Student: The target is a nucleotidyltransferase domain-containing protein from the TACK group: MSIEYFEIDLDRVVEVARRVLEKLDFVEVAVLFGSTLRRKTVRDIDIGVVLSTEPSLSLINEIASALESELGIPVDIVILNEAPPLLRFKALVEGLKITIKDATKYHYMITETFMELEDIREKLNTLSHNKDQYKSEY

The starting nanobody, numbered sequentially along its chain, is: QVKLEESGGGLVQAGGSLRLSCAASGSTFSIASMGWFRQAPGKEREFVADIFFADGSIYYADSVKGRFTIYRDNYKNTVYLQMNSLKPEDTAVYYCNAIDPADVDFYWGQGTQVTVSS

Folding the sequences together gives this model.
Amino acid sequence: MSIEYFEIDLDRVVEVARRVLEKLDFVEVAVLFGSTLRRKTVRDIDIGVVLSTEPSLSLINEIASALESELGIPVDIVILNEAPPLLRFKALVEGLKITIKDATKYHYMITETFMELEDIREKLNTLSHNKDQYKSEY
Amino acid sequence: QVKLEESGGGLVQAGGSLRLSCAASGSTFSIASMGWFRQAPGKEREFVADIFFADGSIYYADSVKGRFTIYRDNYKNTVYLQMNSLKPEDTAVYYCNAIDPADVDFYWGQGTQVTVSS
Repeated sequence: MSIEYFEIDLDRVVEVARRVLEKLDFVEVAVLFGSTLRRKTVRDIDIGVVLSTEPSLSLINEIASALESELGIPVDIVILNEAPPLLRFKALVEGLKITIKDATKYHYMITETFMELEDIREKLNTLSHNKDQYKSEY
Repeated sequence: QVKLEESGGGLVQAGGSLRLSCAASGSTFSIASMGWFRQAPGKEREFVADIFFADGSIYYADSVKGRFTIYRDNYKNTVYLQMNSLKPEDTAVYYCNAIDPADVDFYWGQGTQVTVSS
């Protein structure tokens, strides 16, 4: 098995992806992220999506197939609804925006994701502080 | 650490205009976007407008499209919200926000009161 690399044109990728994804009613947000943003050749294109419906393998395959048919390049779909919060936060904020159908819902997702990350950070700080207190008491 | 200072709020008659500003200071080099949320008495804080610095993309809540304009002064790390055709339902405390994805931080200003009288 050989590893195949594809030369990409970012403007064309965004134009095609926008055209395809804006017609899919269940795709609320789509962003281009990962190495695709920084490289002229890639193995695949990473696209993060926020779906308005329950994610499923069949929906993922539908999105990927529609994009691959038009682009001629393998597409990896990441469902941001279920992604780890750090990945979701960075993809939504740093990603190149393909489509955002509801800007209010998009921004609420960012703030909710941040609050999730802050809760994790606070719990880690509490565990570190309690560990230090325990050691001191001995 | 980033500090946000809002200004420009006040009392205005319906149909009038106000310009809000928000200046960011501190460790601002990795801020990816700045924008505005608002909170009316008894309501949840809601999105108003945002501008992303890398690609210049701008987003508005449906309730303010065509009336409000967000724009940026690149040299001052300052964003502005021009609010035209103000309505009593625009009465709220307006909060500036900034997002720093590198440090995984989301900053809020202290807020500025906007009151639109009938």

Tutor: All structures and binding effects here come from computational prediction, not laboratory measurement.

Student: Round one is p.Tyr59Asn/p.Ile99Asp. Binder Tyr59 in CDR2 rests against target Lys97, Ile100 and Ala103, and Ile99 in CDR3 against target Phe89 and Val93. Keep or toss?

Tutor: Toss; predicted binding worsens sharply. No reliable pose emerges, so the new contacts are unknown. Polar groups probably suit these largely nonpolar patches poorly, but neither substitution can be blamed alone.

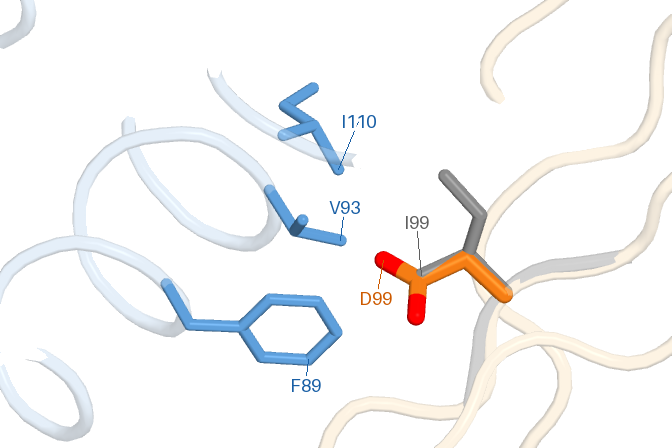
Binder p.Ile99Asp, overlaid on the earlier pose near target Phe89, Val93 and Ile110, with the old side chain gray, the new orange and the target residues blue. In every panel, a dashed line is a polar contact in that particular model; the description keeps to bonds found in a majority of the models.

Student: Next is p.Phe52Met/p.Asp105Lys. Phe52 in CDR2 touches target Val93, Lys97 and Tyr106. Asp105 in CDR3 forms a salt bridge with target Arg121 but lies near the likewise negative Glu118. Would binding remain the same?

Tutor: No, it is predicted to fall steeply. Met52 loses Val93, Lys105 merely grazes target Phe114, and binder Val104 loses target Leu117. The missing ring, the reversed charge or both could be responsible.

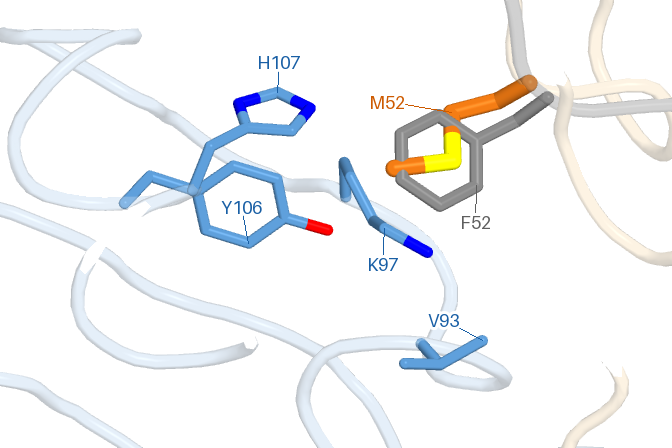
Binder p.Phe52Met with target Val93, Lys97, Tyr106 and His107.

Student: Estimate the effect of p.Val104Ile/p.Phe106Gln in CDR3. Val104 contacts target Leu86, Phe89 and Leu117, and its backbone hydrogen-bonds to Arg121. Phe106 covers target Ile110, Thr111 and Phe114.

Tutor: It likely impairs binding, the predictions say. Ile104 loses Leu117, Gln106 retains only Phe114, and binder Pro101 loses its hydrogen bond to target Lys90. Reduced nonpolar contact is a plausible cause.

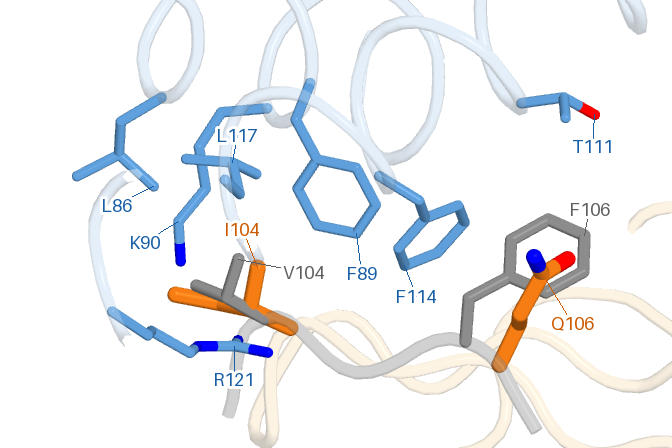
Binder p.Val104Ile/p.Phe106Gln with target Leu86, Phe89, Thr111, Phe114, Leu117 and Arg121.

Student: Pro101 in CDR3 makes that bond through its backbone and touches target Val93 and Glu94. Keep or toss p.Pro101Arg?

Tutor: Toss; modelled binding is far weaker. Arg101 holds on to Glu94 alone. Proline's rigid ring may shape the loop in a way flexible arginine cannot.

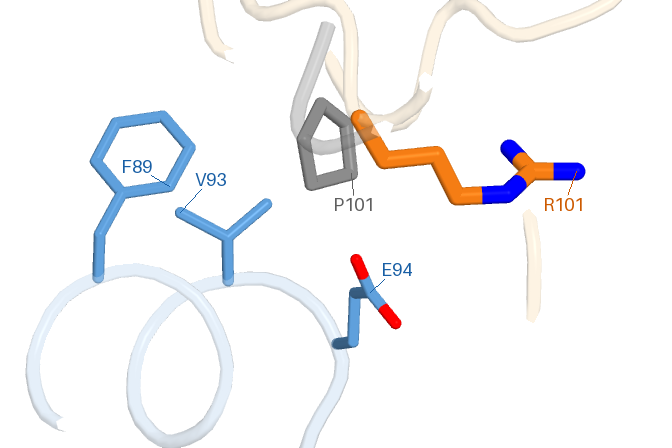
Binder p.Pro101Arg with target Phe89, Val93 and Glu94.

Student: If p.Ile99Leu were the only difference, where isoleucine meets target Phe89 and Val93, would binding hold steady?

Tutor: No, it is expected to decrease. Leu99 keeps Val93 but trades Phe89 for target Ile110, and binder Tyr59 loses target Ala103. Both side chains are hydrophobic and equal in size, so branching probably matters in this setting.

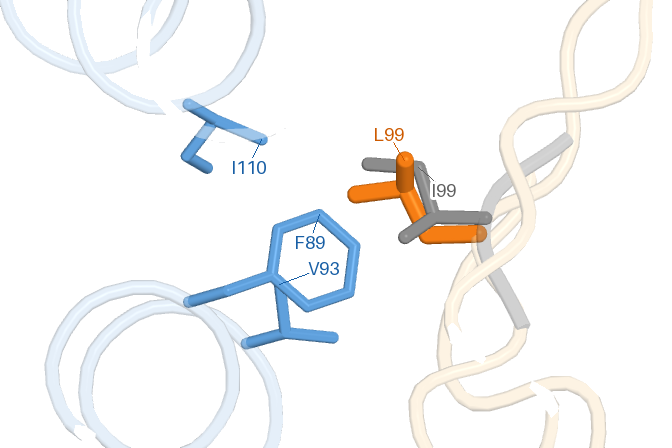
Binder p.Ile99Leu with target Phe89, Val93 and Ile110.

Student: The baseline is still the starting design. What is your estimate for p.Asp105Met, replacing the aspartate beside target Glu118 and Arg121?

Tutor: Predicted binding improves, and this becomes the baseline. Met105 gives up the salt bridge and lies against target Phe114. Relief from Glu118's repulsion, perhaps helped by the nonpolar contact, seems to outweigh that loss.

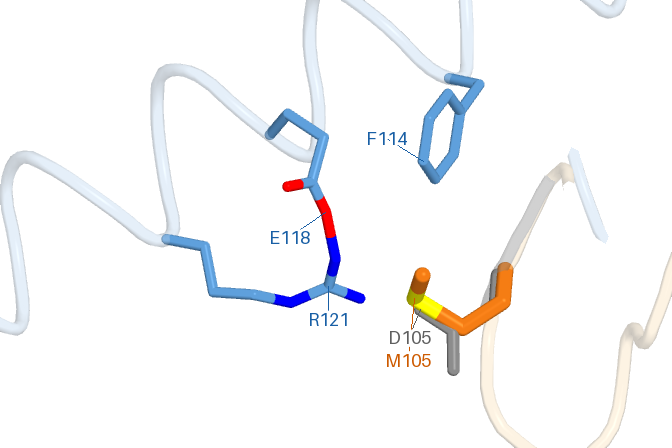
Binder p.Asp105Met with target Phe114, Glu118 and Arg121.

Student: Asp50 in CDR2 touches and hydrogen-bonds to target His107. Keep or toss p.Asp50Thr?

Tutor: Either; computed binding is about the same, so the baseline stands. Thr50 preserves both interactions, suggesting that His107 needs no charged partner here.

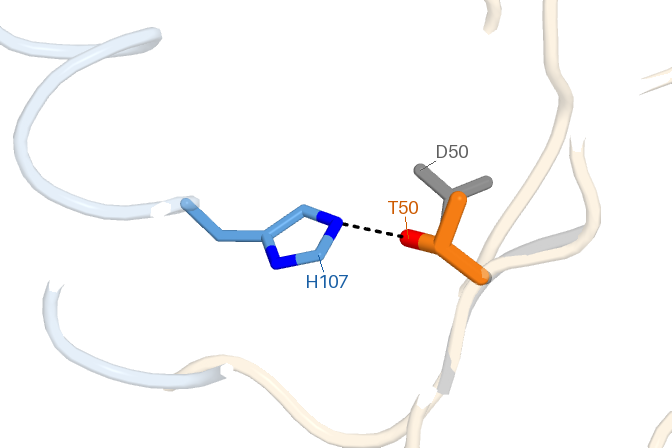
Binder p.Asp50Thr with target His107.

Student: Now p.Phe52Tyr/p.Phe106Leu. Phe52 meets target Val93, Lys97 and Tyr106, while Phe106 meets target Ile110, Thr111 and Phe114. Would binding remain the same?

Tutor: No, it is predicted to increase, and both substitutions carry forward. Tyr52 keeps only Tyr106 of those partners but hydrogen-bonds to target His107; Leu106 keeps Thr111 and Phe114. Binder Asp55 gains a salt bridge to target Lys97, binder Ile99 shifts from target Phe89 and Val93 to Phe114, and binder Pro101 loses its hydrogen bond. The new polar links may drive the gain, though neither substitution is isolated.

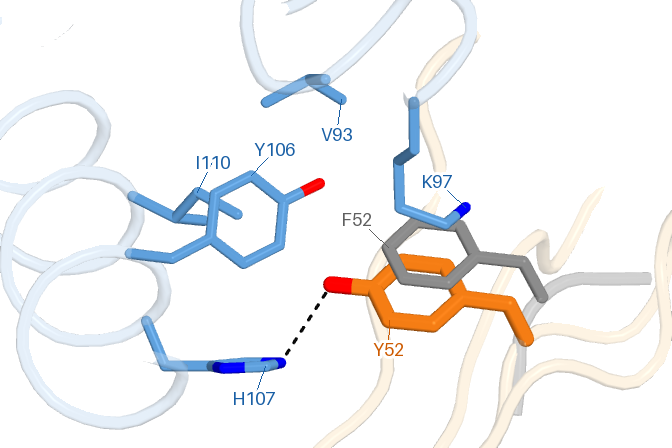
Binder p.Phe52Tyr with target Val93, Lys97, Tyr106, His107 and Ile110.

Student: Estimate whether p.Asp50Thr/p.Asp103Glu improves, impairs or maintains binding. Asp50 bonds to target His107, and Asp103 in CDR3 has no steady partner.

Tutor: Improvement is expected, and the pair joins the baseline. Thr50 touches His107 without a hydrogen bond, binder Phe37 and Tyr52 settle against that histidine too, and Glu103 brushes target Arg121. Closer packing around His107 may help. The threonine alone is neutral on the earlier baseline, but that lacks Tyr52, so Glu103 cannot simply take the credit.

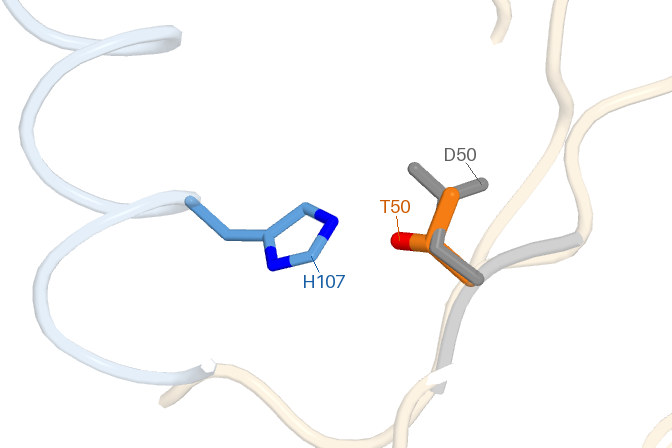
Binder p.Asp50Thr beside target His107.

Student: Asp55 in CDR2 has its salt bridge to target Lys97. Keep or toss p.Asp55Glu?

Tutor: Either; predicted binding hardly moves, and Asp55 stays. Glu55 makes the same bridge, so the flexible lysine apparently accommodates either length.

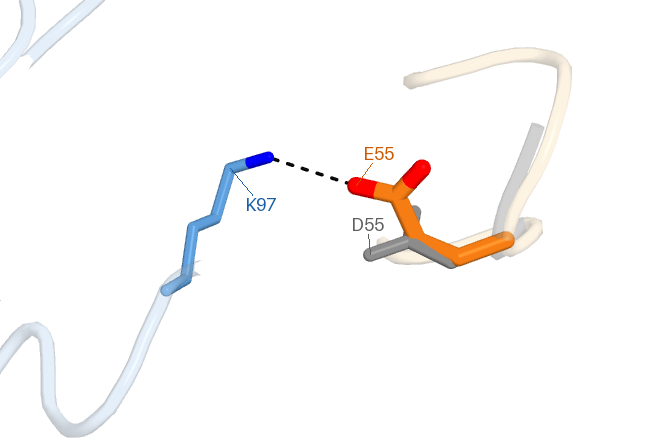
Binder p.Asp55Glu with target Lys97.

Student: Met105 now only skims target Phe114, Glu118 and Arg121. With p.Met105Gly alone, would binding remain the same?

Tutor: Yes, roughly, as modelled, so Met105 stays. Gly105 grazes Phe114, and binder Val104 loses its backbone bond to Arg121. This hints that methionine's earlier benefit comes mostly from removing aspartate.

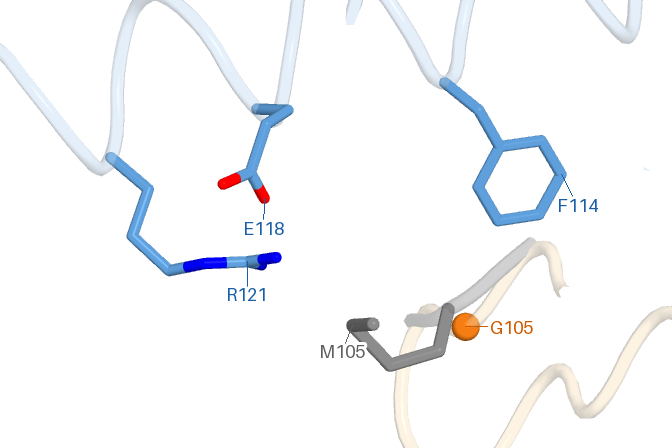
Binder p.Met105Gly with target Phe114, Glu118 and Arg121.

Student: Your estimate for p.Ser57Gln in CDR2, where serine only just reaches target Lys97?

Tutor: It is expected to maintain binding, and the baseline is unchanged. Gln57 makes equally faint contact, probably because this position is peripheral.

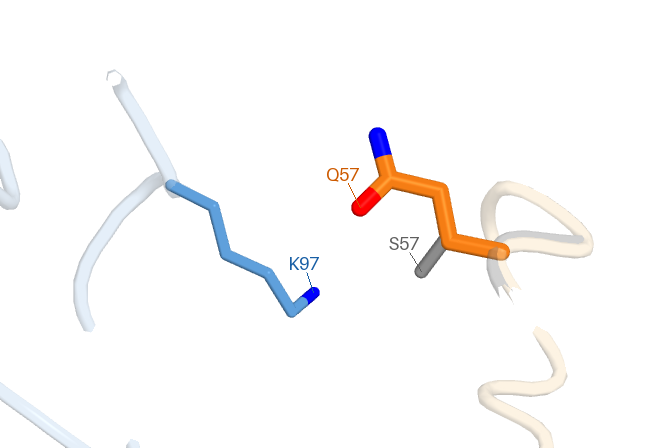
Binder p.Ser57Gln with target Lys97.

Student: Ile99 now leans on target Phe114. Keep or toss p.Ile99Thr?

Tutor: Either; computed binding is essentially unaffected, and Ile99 stays. Thr99 keeps that contact, while binder Val104 regains target Leu117. Threonine branches like isoleucine, which may help, but its surroundings also differ from those in the leucine round.

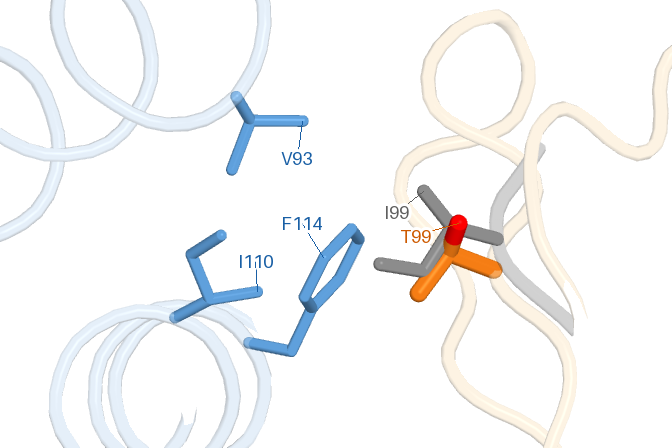
Binder p.Ile99Thr with target Val93, Ile110 and Phe114.

Student: Val104 touches target Phe89 and hydrogen-bonds to target Arg121. Would binding stay level with p.Val104Thr?

Tutor: Yes, the prediction is about the same, and Val104 remains. Thr104 keeps both interactions, plausibly because it has valine's shape and the bond uses the backbone.

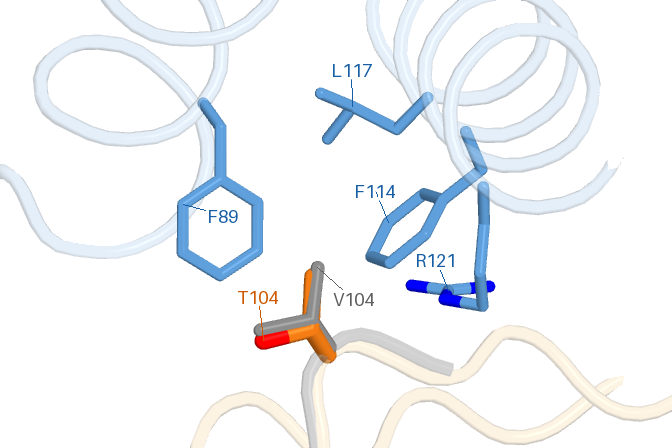
Binder p.Val104Thr with target Phe89, Phe114, Leu117 and Arg121.

Student: Estimate the effect of p.Tyr59Arg. Tyr59 now lies across target Lys97, Ile100, Ala103 and His107.

Tutor: It greatly impairs predicted binding, so Tyr59 stays. The binder cannot be placed reliably, leaving no contacts to interpret. Losing the aromatic ring and bringing positive charge near Lys97 could both hurt.

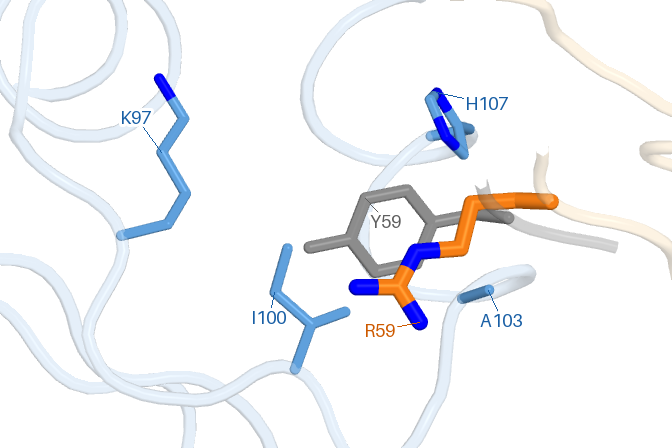
Binder p.Tyr59Arg with target Lys97, Ile100, Ala103 and His107.

Student: Which design comes out best overall?

Tutor: The one carrying p.Asp50Thr/p.Phe52Tyr/p.Asp103Glu/p.Asp105Met/p.Phe106Leu, which has a confidently modelled interface and is predicted to bind far better than the start: QVKLEESGGGLVQAGGSLRLSCAASGSTFSIASMGWFRQAPGKEREFVATIYFADGSIYYADSVKGRFTIYRDNYKNTVYLQMNSLKPEDTAVYYCNAIDPAEVMLYWGQGTQVTVSS

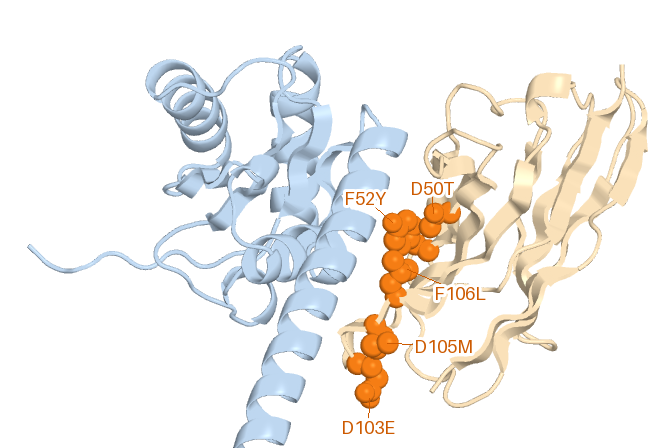
The final complex, with the target pale blue, the binder pale orange and side chains differing from the start as orange spheres.

Student: What does this target want from a binder?

Tutor: The predictions favor nonpolar coverage of its helices, with a few well-placed polar links. Target His107 is surrounded by the binder's framework Phe37 and Phe47, a small Thr50, a hydrogen-bonding Tyr52 and an aromatic Tyr59. Either acidic residue at binder position 55 pairs with target Lys97.

In CDR3, they favor Pro101 against target Val93, isoleucine or threonine at 99 against target Phe114, and valine or threonine at 104 against target Phe89. Hydrophobic Leu106, introduced together with Tyr52, covers target Thr111 and Phe114. Binder positions 57 and 105 look more forgiving.

They argue against aspartate at 105, arginine at 59 or 101 and, at least in the starting design, leucine at 99. Binder Asn59, Asp99, Met52, Lys105, Ile104 and Gln106 also deserve caution, though each appears only as half of an unfavorable pair.